The starting design is a 125-residue nanobody that sits against strands and a neighbouring helix of its target, the [ribosomal protein bS18]-alanine N-acetyltransferase of Latilactobacillus. Every structure and binding outcome here is computed rather than measured.

Target: MIDDQPFYLARASQSDIPALIDIERSVYGGKTPWDRWAFASELSKRRTSIYLVLCQGSEVVAFVGAWFSTNEAHIANIAVRPSFQKRGIGHFLVHEVVALARDYPSQKITLEVRTGNTGAQSVYRRMGFKVVKTRRNYYVQEKEDAFSMCRILSQ

Starting design: EVQLLESGGGLVQPGGSLRLSCAASGFTISEYAMSWVRQAPGKGPEWVSGISPSIGIIYYARSVKGRFTISRDNSKNTLYLQMNSLRAEDTAVYYCARNRGSNLADFLKLDFDYRGQGTLVTVSS

A model of the two together, with the target as the first chain:
């Protein structure tokens, strides 16, 4: 009944923006690190970026956005609806972006993660990411530092 | 020996529906990533939809999202494509294919180790 529906992955469109904002509100206690304008701008950059939505039925449950260059791919935003967390969805989305980065190709892939989010850090380390920099007060609303993590993309 | 046999194609009016089937033999369909790929007259192949092995994460091309549904029936070792709201642009030979990898990047590269002979779908307008 509840979780028997399959998940599907597709490119996000402008019509998905309300759902992306809703996911951010649910993850960040009502706050939205990215507003409607930021999402609209990123989704319009067809050539160098991609946003993917993971859906179950008509519900968007998670998303990832990344931009790409030959030197670097960067995961700019990733979020999973709280009721769908701890099911490996974040790992799945990052894995999909890594594969796209290899085919671009990009020499490395980077992301930021809260210093207090040791669970996500552990997942990224198993995926081959390493901490390369600490960014102080990167998450201004929470007054929390970030680690910048990087994975070298080799064959 | 691996074999893929598509069926269910035909002539349909715009707005109509068709269901394509792909009977697989020589391997267990749930153990591999599977795709539908189409080729319109005079054009190159276009990936349509895919399903990953085991748990079956589903992938759609932007052009068919919301209109087409991929599924598989493991007990019959068969892949399906339900096509709704058909348009003239959907006219093509549709192929069932087994992918070497299971990521979106792999699907977009059209990197298949096996492909069927195809089934023709014609949407008249």
């Amino acid at each position: 009944m509840i979780d028997d529906q399959p998940f599907y992955l597709a490119r996000a469109s402008q019509s998905d923006i309300p759902a992306l904002i809703d996911i951010e509100r649910s993850v960040y206690g009502g706050k939205t690190p990215w507003d409607r304008w930021a999402f609209a701008s990123e989704l319009s950059k067809r050539r160098t970026s991609i946003y993917l939505v993971l859906c179950q039925g008509s519900e968007v449950v998670a998303f990832v956005g990344a931009w790409f260059s030959t030197n670097e791919a960067h995961i700019a935003n990733i979020a999973v609806r709280p009721s769908f967390q701890k099911r490996g969805i974040g790992h799945f989305l990052v894995h999909e972006v890594v594969a796209l980065a290899r085919d671009y190709p990009s020499q490395k892939i980077t992301l930021e993660v809260r210093t207090g989010n040791t669970g996500a850090q552990s997942v990224y380390r198993r995926m081959g990411f390493k901490v390369v920099k600490t960014r102080r007060n990167y998450y201004v609303q929470e007054k929390e530092d970030a680690f910048s993590m990087c994975r070298i993309l080799s064959q | 020996e691996v074999q893929l046999l598509e069926s269910g194609g035909g002539l349909v009016q715009p707005g109509g529906s068709l269901r394509l089937s792909c009977a697989a033999s020589g391997f267990t369909i749930s153990e591999y990533a599977m795709s539908w790929v189409r080729q319109a007259p005079g054009k190159g192949p276009e990936w349509v939809s895919g399903i990953s092995p085991s748990i079956g994460i589903i992938y759609y091309a932007r052009s068919v999202k919301g209109r087409f549904t991929i599924s598989r029936d493991n007990s019959k070792n068969t892949l399906y494509l339900q096509m709704n709201s058909l348009r003239a642009e959907d006219t093509a030979v549709y192929y069932c294919a087994r992918n070497r990898g299971s990521n979106l990047a792999d699907f977009l590269k059209l990197d298949f180790d096996y492909r069927g002979q195809g089934t023709l779908v014609t949407v008249s307008s």

Residues are numbered sequentially along each chain, not by an antibody scheme. In the binder's CDR2 loop, Ile58 forms backbone hydrogen bonds with target Phe7 and Leu9, while Ile57 and Tyr59 reach the target helix at Phe92 and Glu96. From the binder's framework, Tyr60 and Lys65 rest on target Tyr8, and Lys65 also touches target Ala10 and forms a salt bridge with Asp16. The CDR3 loop meets target Leu52 and follows the helix from Glu96 to Asp103.

Each step makes one edit to the working design, the best binder so far.

Step 1. Binder Asn103, in CDR3, rests against target Ala99. Is binding impaired by Asn103Thr?

Prediction: Not at all; it is enhanced, and the edit enters the working design. Thr103 still touches Ala99, and binder Arg62 gains a contact with target Arg11. Threonine's branched, partly nonpolar side chain may sit better against the alanine methyl group.

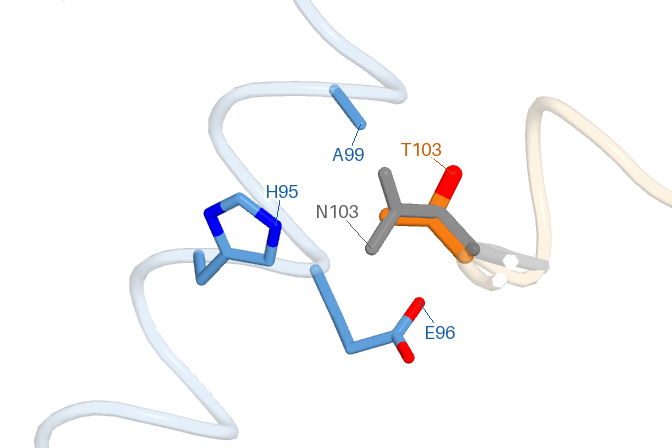
Asn103Thr, with the old side chain in gray, the new one in orange, and target His95, Glu96 and Ala99 in blue. The close-ups each come from a single predicted structure, whose polar contacts are dashed; the text counts only contacts that most of the models share.

Step 2. Binder Tyr59, in CDR2, lies against target Leu9 and Glu96 and hydrogen-bonds to the latter. What is the expected outcome of Tyr59Asp?

Prediction: Binding is likely much impaired, so Tyr59 stays. No reliable bound arrangement emerges. Aspartate removes the ring and would bring a negative charge near Glu96, and both changes probably cost something.

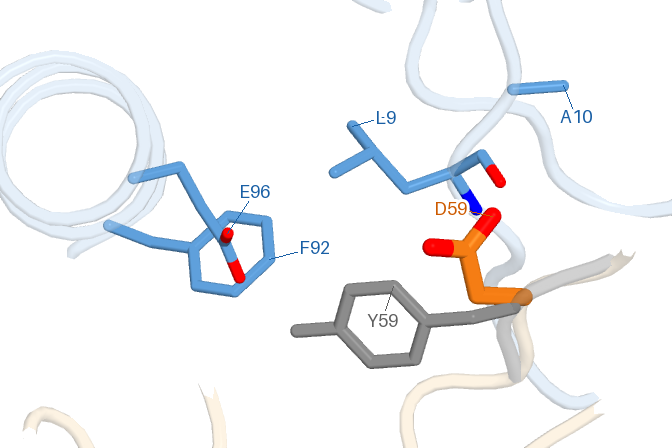
Tyr59Asp laid onto the earlier design's pose, with target Leu9, Ala10, Phe92 and Glu96.

Step 3. Binder Lys109, in CDR3, forms a salt bridge with target Asp103. How does Lys109Arg change binding?

Prediction: It leaves binding about as it is, and the working design keeps lysine. Arginine makes the same contact and salt bridge, suggesting that either positive side chain can serve.

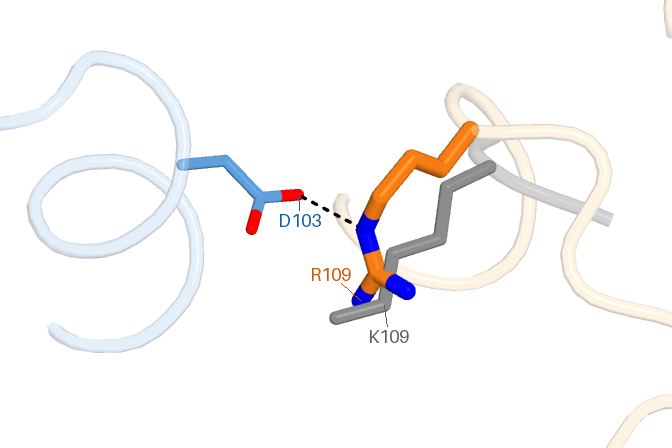
Lys109Arg beside target Asp103.

Step 4. Binder Thr103 touches target Ala99. Is Thr103Ser deleterious to binding?

Prediction: Yes, strongly, and Thr103 is retained. The variant cannot be placed on the target with confidence. Serine keeps the hydroxyl but lacks the methyl group, which points to that group's packing or its restraint of the loop.

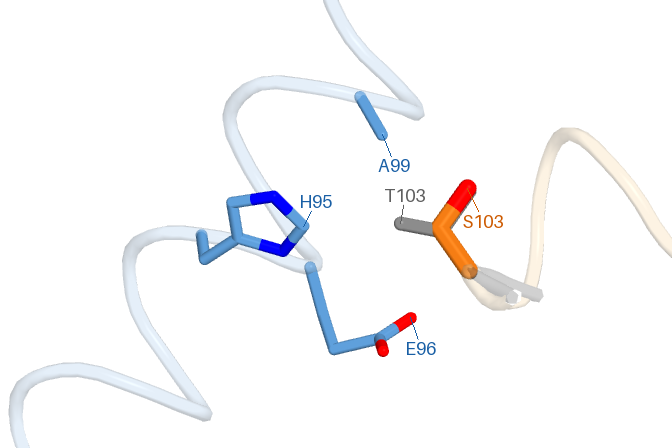
Thr103Ser with target His95, Glu96 and Ala99.

Step 5. Binder Leu104, in CDR3, contacts target Leu52, and its backbone hydrogen-bonds to target Glu96. Is binding impaired by Leu104Asn?

Prediction: Yes, severely, and the edit is dropped. The modelled complex is too uncertain to show new contacts. Asparagine has a similar branching pattern to leucine, but its polar amide is probably a poor partner for Leu52.

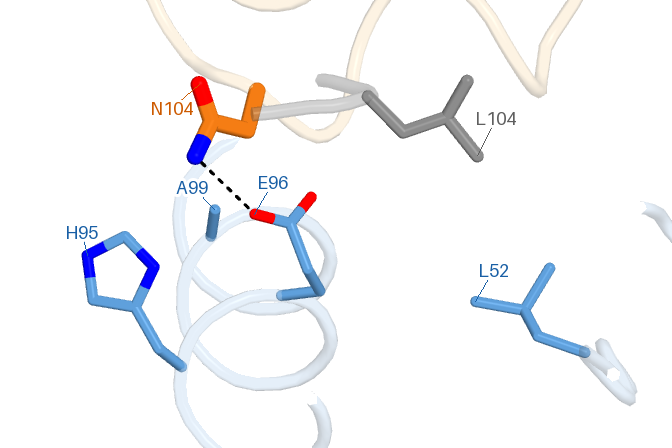
Leu104Asn among target Leu52, His95, Glu96 and Ala99.

Step 6. Binder Thr103 meets the target helix at Ala99. What outcome is expected for Thr103Ala?

Prediction: Binding is likely far weaker, so threonine remains. No dependable pose is found. Since alanine and serine both fare badly, threonine's bulk and branching seem to matter more than whether the residue is polar.

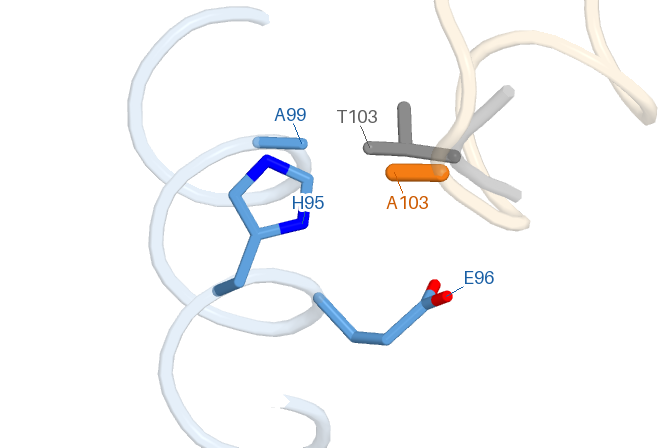
Thr103Ala with target His95, Glu96 and Ala99.

Step 7. Binder Ile57, in CDR2, leans on target Phe92. What does Ile57Ser do to binding?

Prediction: It erodes binding sharply and is not kept. The binder's placement becomes uncertain. A small polar side chain presumably cannot replace the hydrocarbon surface that isoleucine offers the aromatic ring.

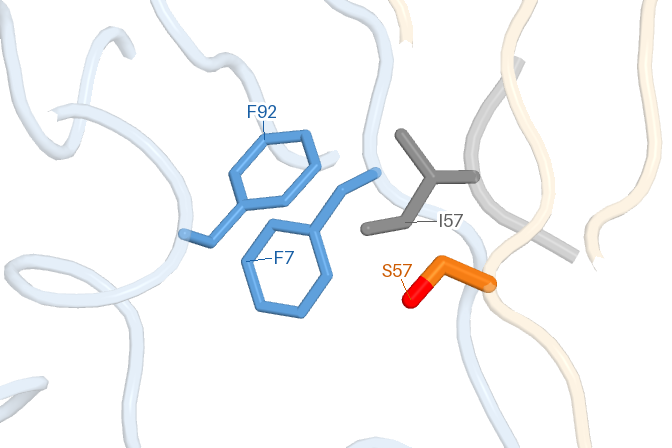
Ile57Ser near target Phe7 and Phe92.

Step 8. Binder Ile57 therefore still sits against target Phe92. Is Ile57Ala deleterious to binding?

Prediction: Yes, highly, and isoleucine stays. Ala57 still touches Phe92, but the surroundings change. Binder Ile55 gains contacts with target Phe7 and Phe92, and binder Tyr59 also reaches Phe92, while binder Arg62 and Lys65 lose touch with target Arg11 and Ala10, respectively. The binder may be shifting to fill the vacated space, so new contacts need not mean a better fit.

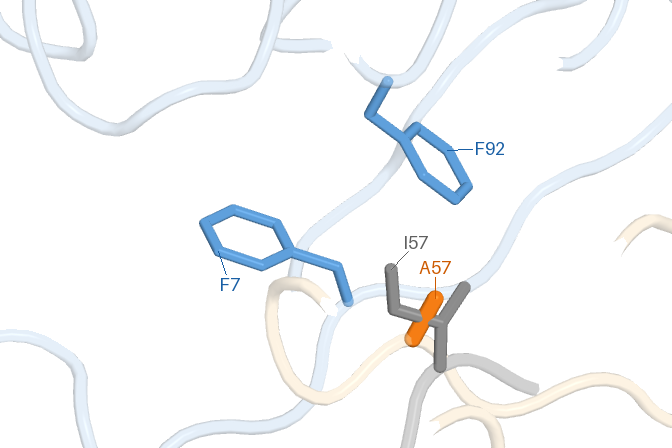
Ile57Ala near target Phe7 and Phe92.

Step 9. Valine is one carbon shorter than binder Ile57, the partner of target Phe92. Is binding impaired by Ile57Val?

Prediction: Yes, though less than with serine or alanine, and the working design is unchanged. Val57 keeps the Phe92 contact. Its branched hydrophobic shape probably preserves part of the packing without filling the space as well.

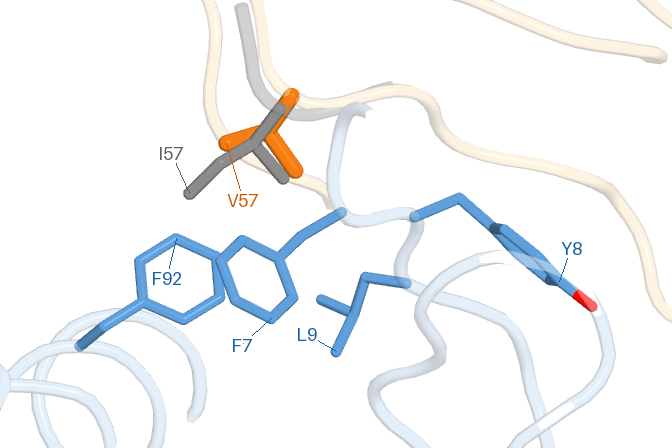
Ile57Val with target Phe7, Tyr8, Leu9 and Phe92.

Step 10. Binder Tyr59 spans target Leu9 and Glu96, with a hydrogen bond to the glutamate. How is Tyr59His expected to compare with the working design?

Prediction: It likely binds far less well and is set aside. No trustworthy complex results. Histidine is aromatic and can form hydrogen bonds, but like aspartate it may be too short and polar to cover Leu9 while reaching Glu96.

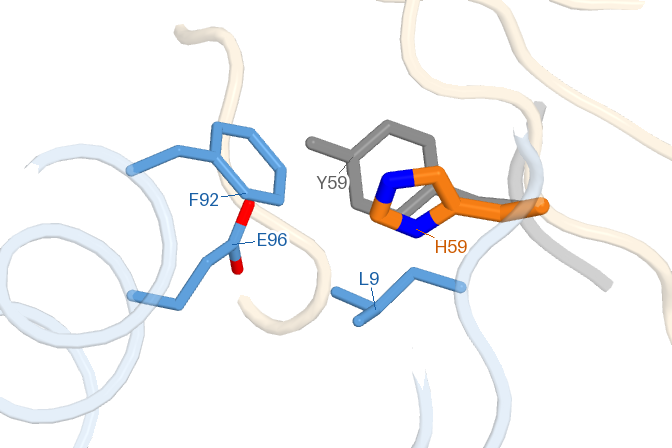
Tyr59His with target Leu9, Phe92 and Glu96.

Step 11. Binder Ile57 presents an aliphatic side chain to target Phe92. How does Ile57Phe change binding?

Prediction: It erodes binding greatly, so Ile57 remains. The pose is left unresolved. A large, flat ring may not fit here, and together with the smaller replacements this suggests that the site selects for shape as well as hydrophobicity.

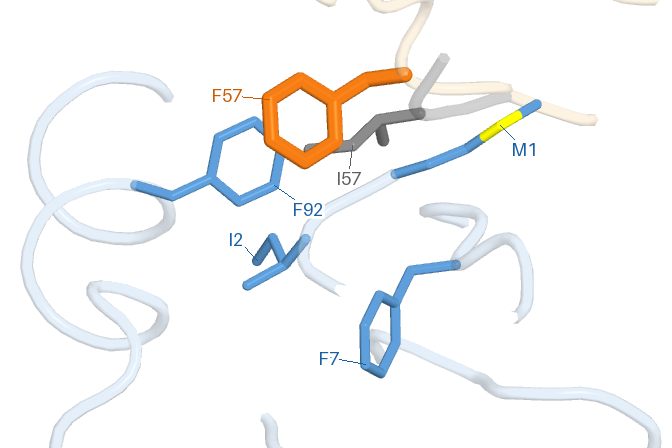
Ile57Phe with target Met1, Ile2, Phe7 and Phe92.

Step 12. Binder Asp106, in CDR3, has no consistent contact with the target. Is Asp106Glu deleterious to binding?

Prediction: Yes, it is deleterious, and aspartate is kept. Glu106 has the same charge and likewise makes no lasting contact, so the contacts do not explain the loss.

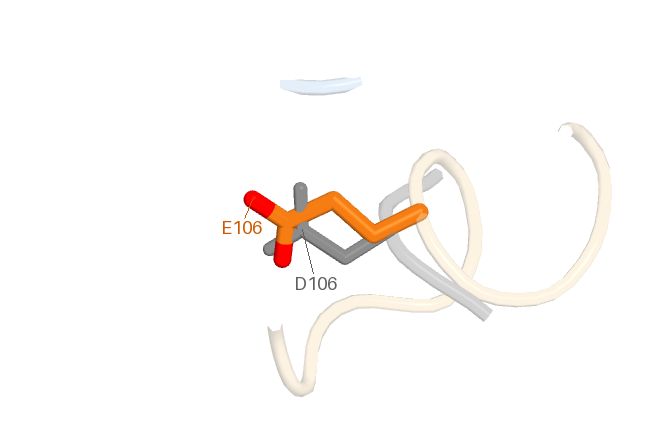
Asp106Glu, with no target residue close enough to be drawn.

Step 13. Binder Ala105, in CDR3, nestles against target Ala99 and Leu100. Is binding impaired by Ala105Arg?

Prediction: Yes, severely, and the edit is discarded. The variant has no convincing bound position. Alanine probably lets the loop lie close to the helix, leaving little room for a long, charged side chain.

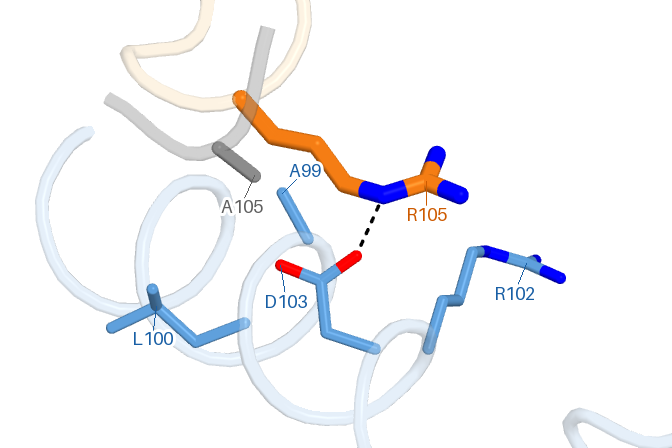
Ala105Arg with target Ala99, Leu100, Arg102 and Asp103.

Step 14. Binder Glu31, in CDR1, makes no regular contact with the target. What is the expected outcome of Glu31Ser?

Prediction: Binding is likely improved, and the working design becomes Glu31Ser + Asn103Thr. Ser31 does not engage the target steadily either. Removing a negative charge might help indirectly, but the contacts offer no explanation.

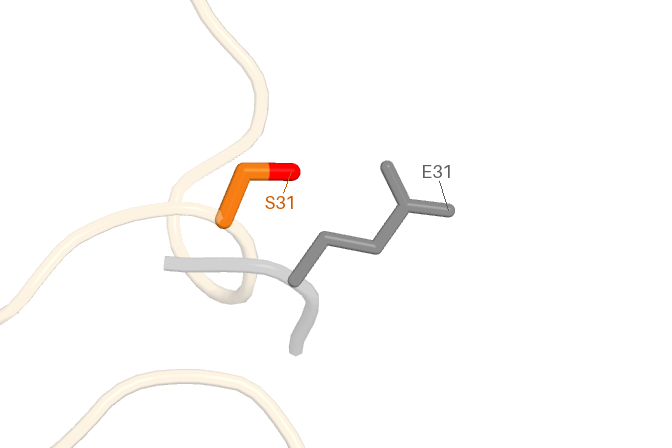
Glu31Ser, with no target residue near enough to appear.

Step 15. Binder Ile58, in CDR2, touches target Pro6 and Tyr8 and pairs its backbone with those of target Phe7 and Leu9. What does Ile58Val do to binding?

Prediction: It erodes binding greatly, so Ile58 stays. The complex cannot be modelled with confidence. Valine could make the same backbone hydrogen bonds, which suggests that isoleucine's fuller packing helps hold the pairing in place.

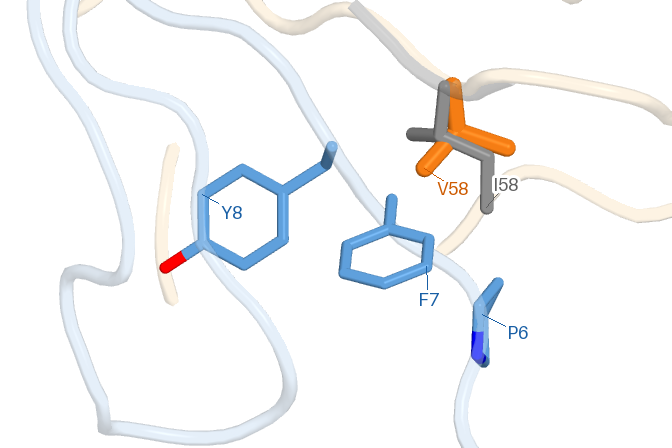
Ile58Val beside target Pro6, Phe7 and Tyr8.

Step 16. Binder Asn99, in CDR3, has no persistent partner on the target. Is Asn99Ser deleterious to binding?

Prediction: No; it is advantageous and joins the working design. Ser99 also lacks a steady target contact. The smaller residue may help CDR3 adopt its bound shape, although the contacts cannot show this.

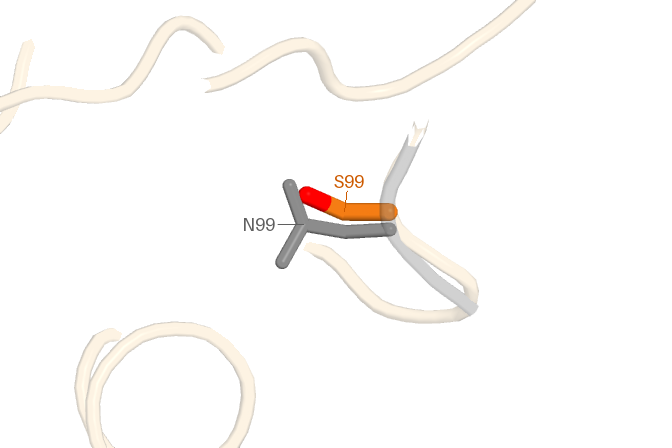
Asn99Ser, with no target residue within drawing range.

Step 17. Binder Leu104 lies against target Leu52, with a backbone hydrogen bond to target Glu96. Is binding impaired by Leu104Lys?

Prediction: Yes, heavily, and leucine is retained. No credible pose emerges, even with the oppositely charged Glu96 nearby. As with asparagine, the likely problem is a polar group in a place suited to hydrophobic packing.

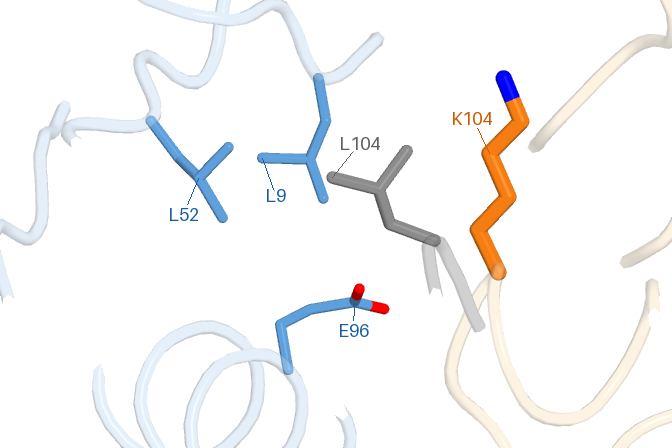
Leu104Lys with target Leu9, Leu52 and Glu96.

The best design overall is Glu31Ser + Asn99Ser + Asn103Thr. It is predicted to bind far better than the starting design, and its interface is modelled with confidence.

Final design: EVQLLESGGGLVQPGGSLRLSCAASGFTISSYAMSWVRQAPGKGPEWVSGISPSIGIIYYARSVKGRFTISRDNSKNTLYLQMNSLRAEDTAVYYCARSRGSTLADFLKLDFDYRGQGTLVTVSS

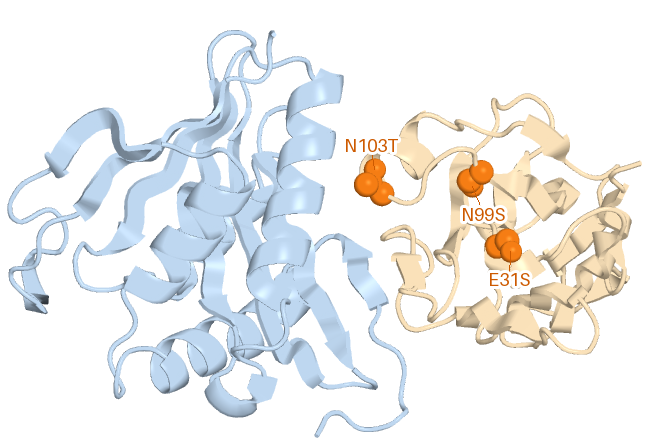
The whole final complex, with the target in pale blue, the binder in pale orange and the side chains that differ from the start as orange spheres.

Against this target, the predictions favor a binder that pairs with the exposed backbone around target Phe7 and Leu9 and fits closely to the adjacent helix. In the final design, binder Ile58 and Tyr60 supply the backbone pairing. Among the CDR2 residues tried, the preference is for isoleucine at 57 against target Phe92, isoleucine at 58 against target Pro6 and Tyr8, and tyrosine at 59 spanning target Leu9 and Glu96.

In CDR3, they favor a branched threonine at 103 on target Ala99, a hydrophobic leucine at 104 on target Leu52, and a small alanine at 105 against target Ala99 and Leu100. Either lysine or arginine at 109 can pair with target Asp103. Away from the direct contacts, serine is preferred at binder positions 31 and 99, and aspartate over glutamate at 106, for reasons that remain unclear.

The edits to avoid in the binder are those that shorten Ile57, Ile58 or Thr103, add bulk at 57 or 105, or put smaller polar or charged side chains in place of Tyr59 and polar or charged ones in place of Leu104. On this surface, losing even one carbon from a packed side chain can weaken predicted binding substantially.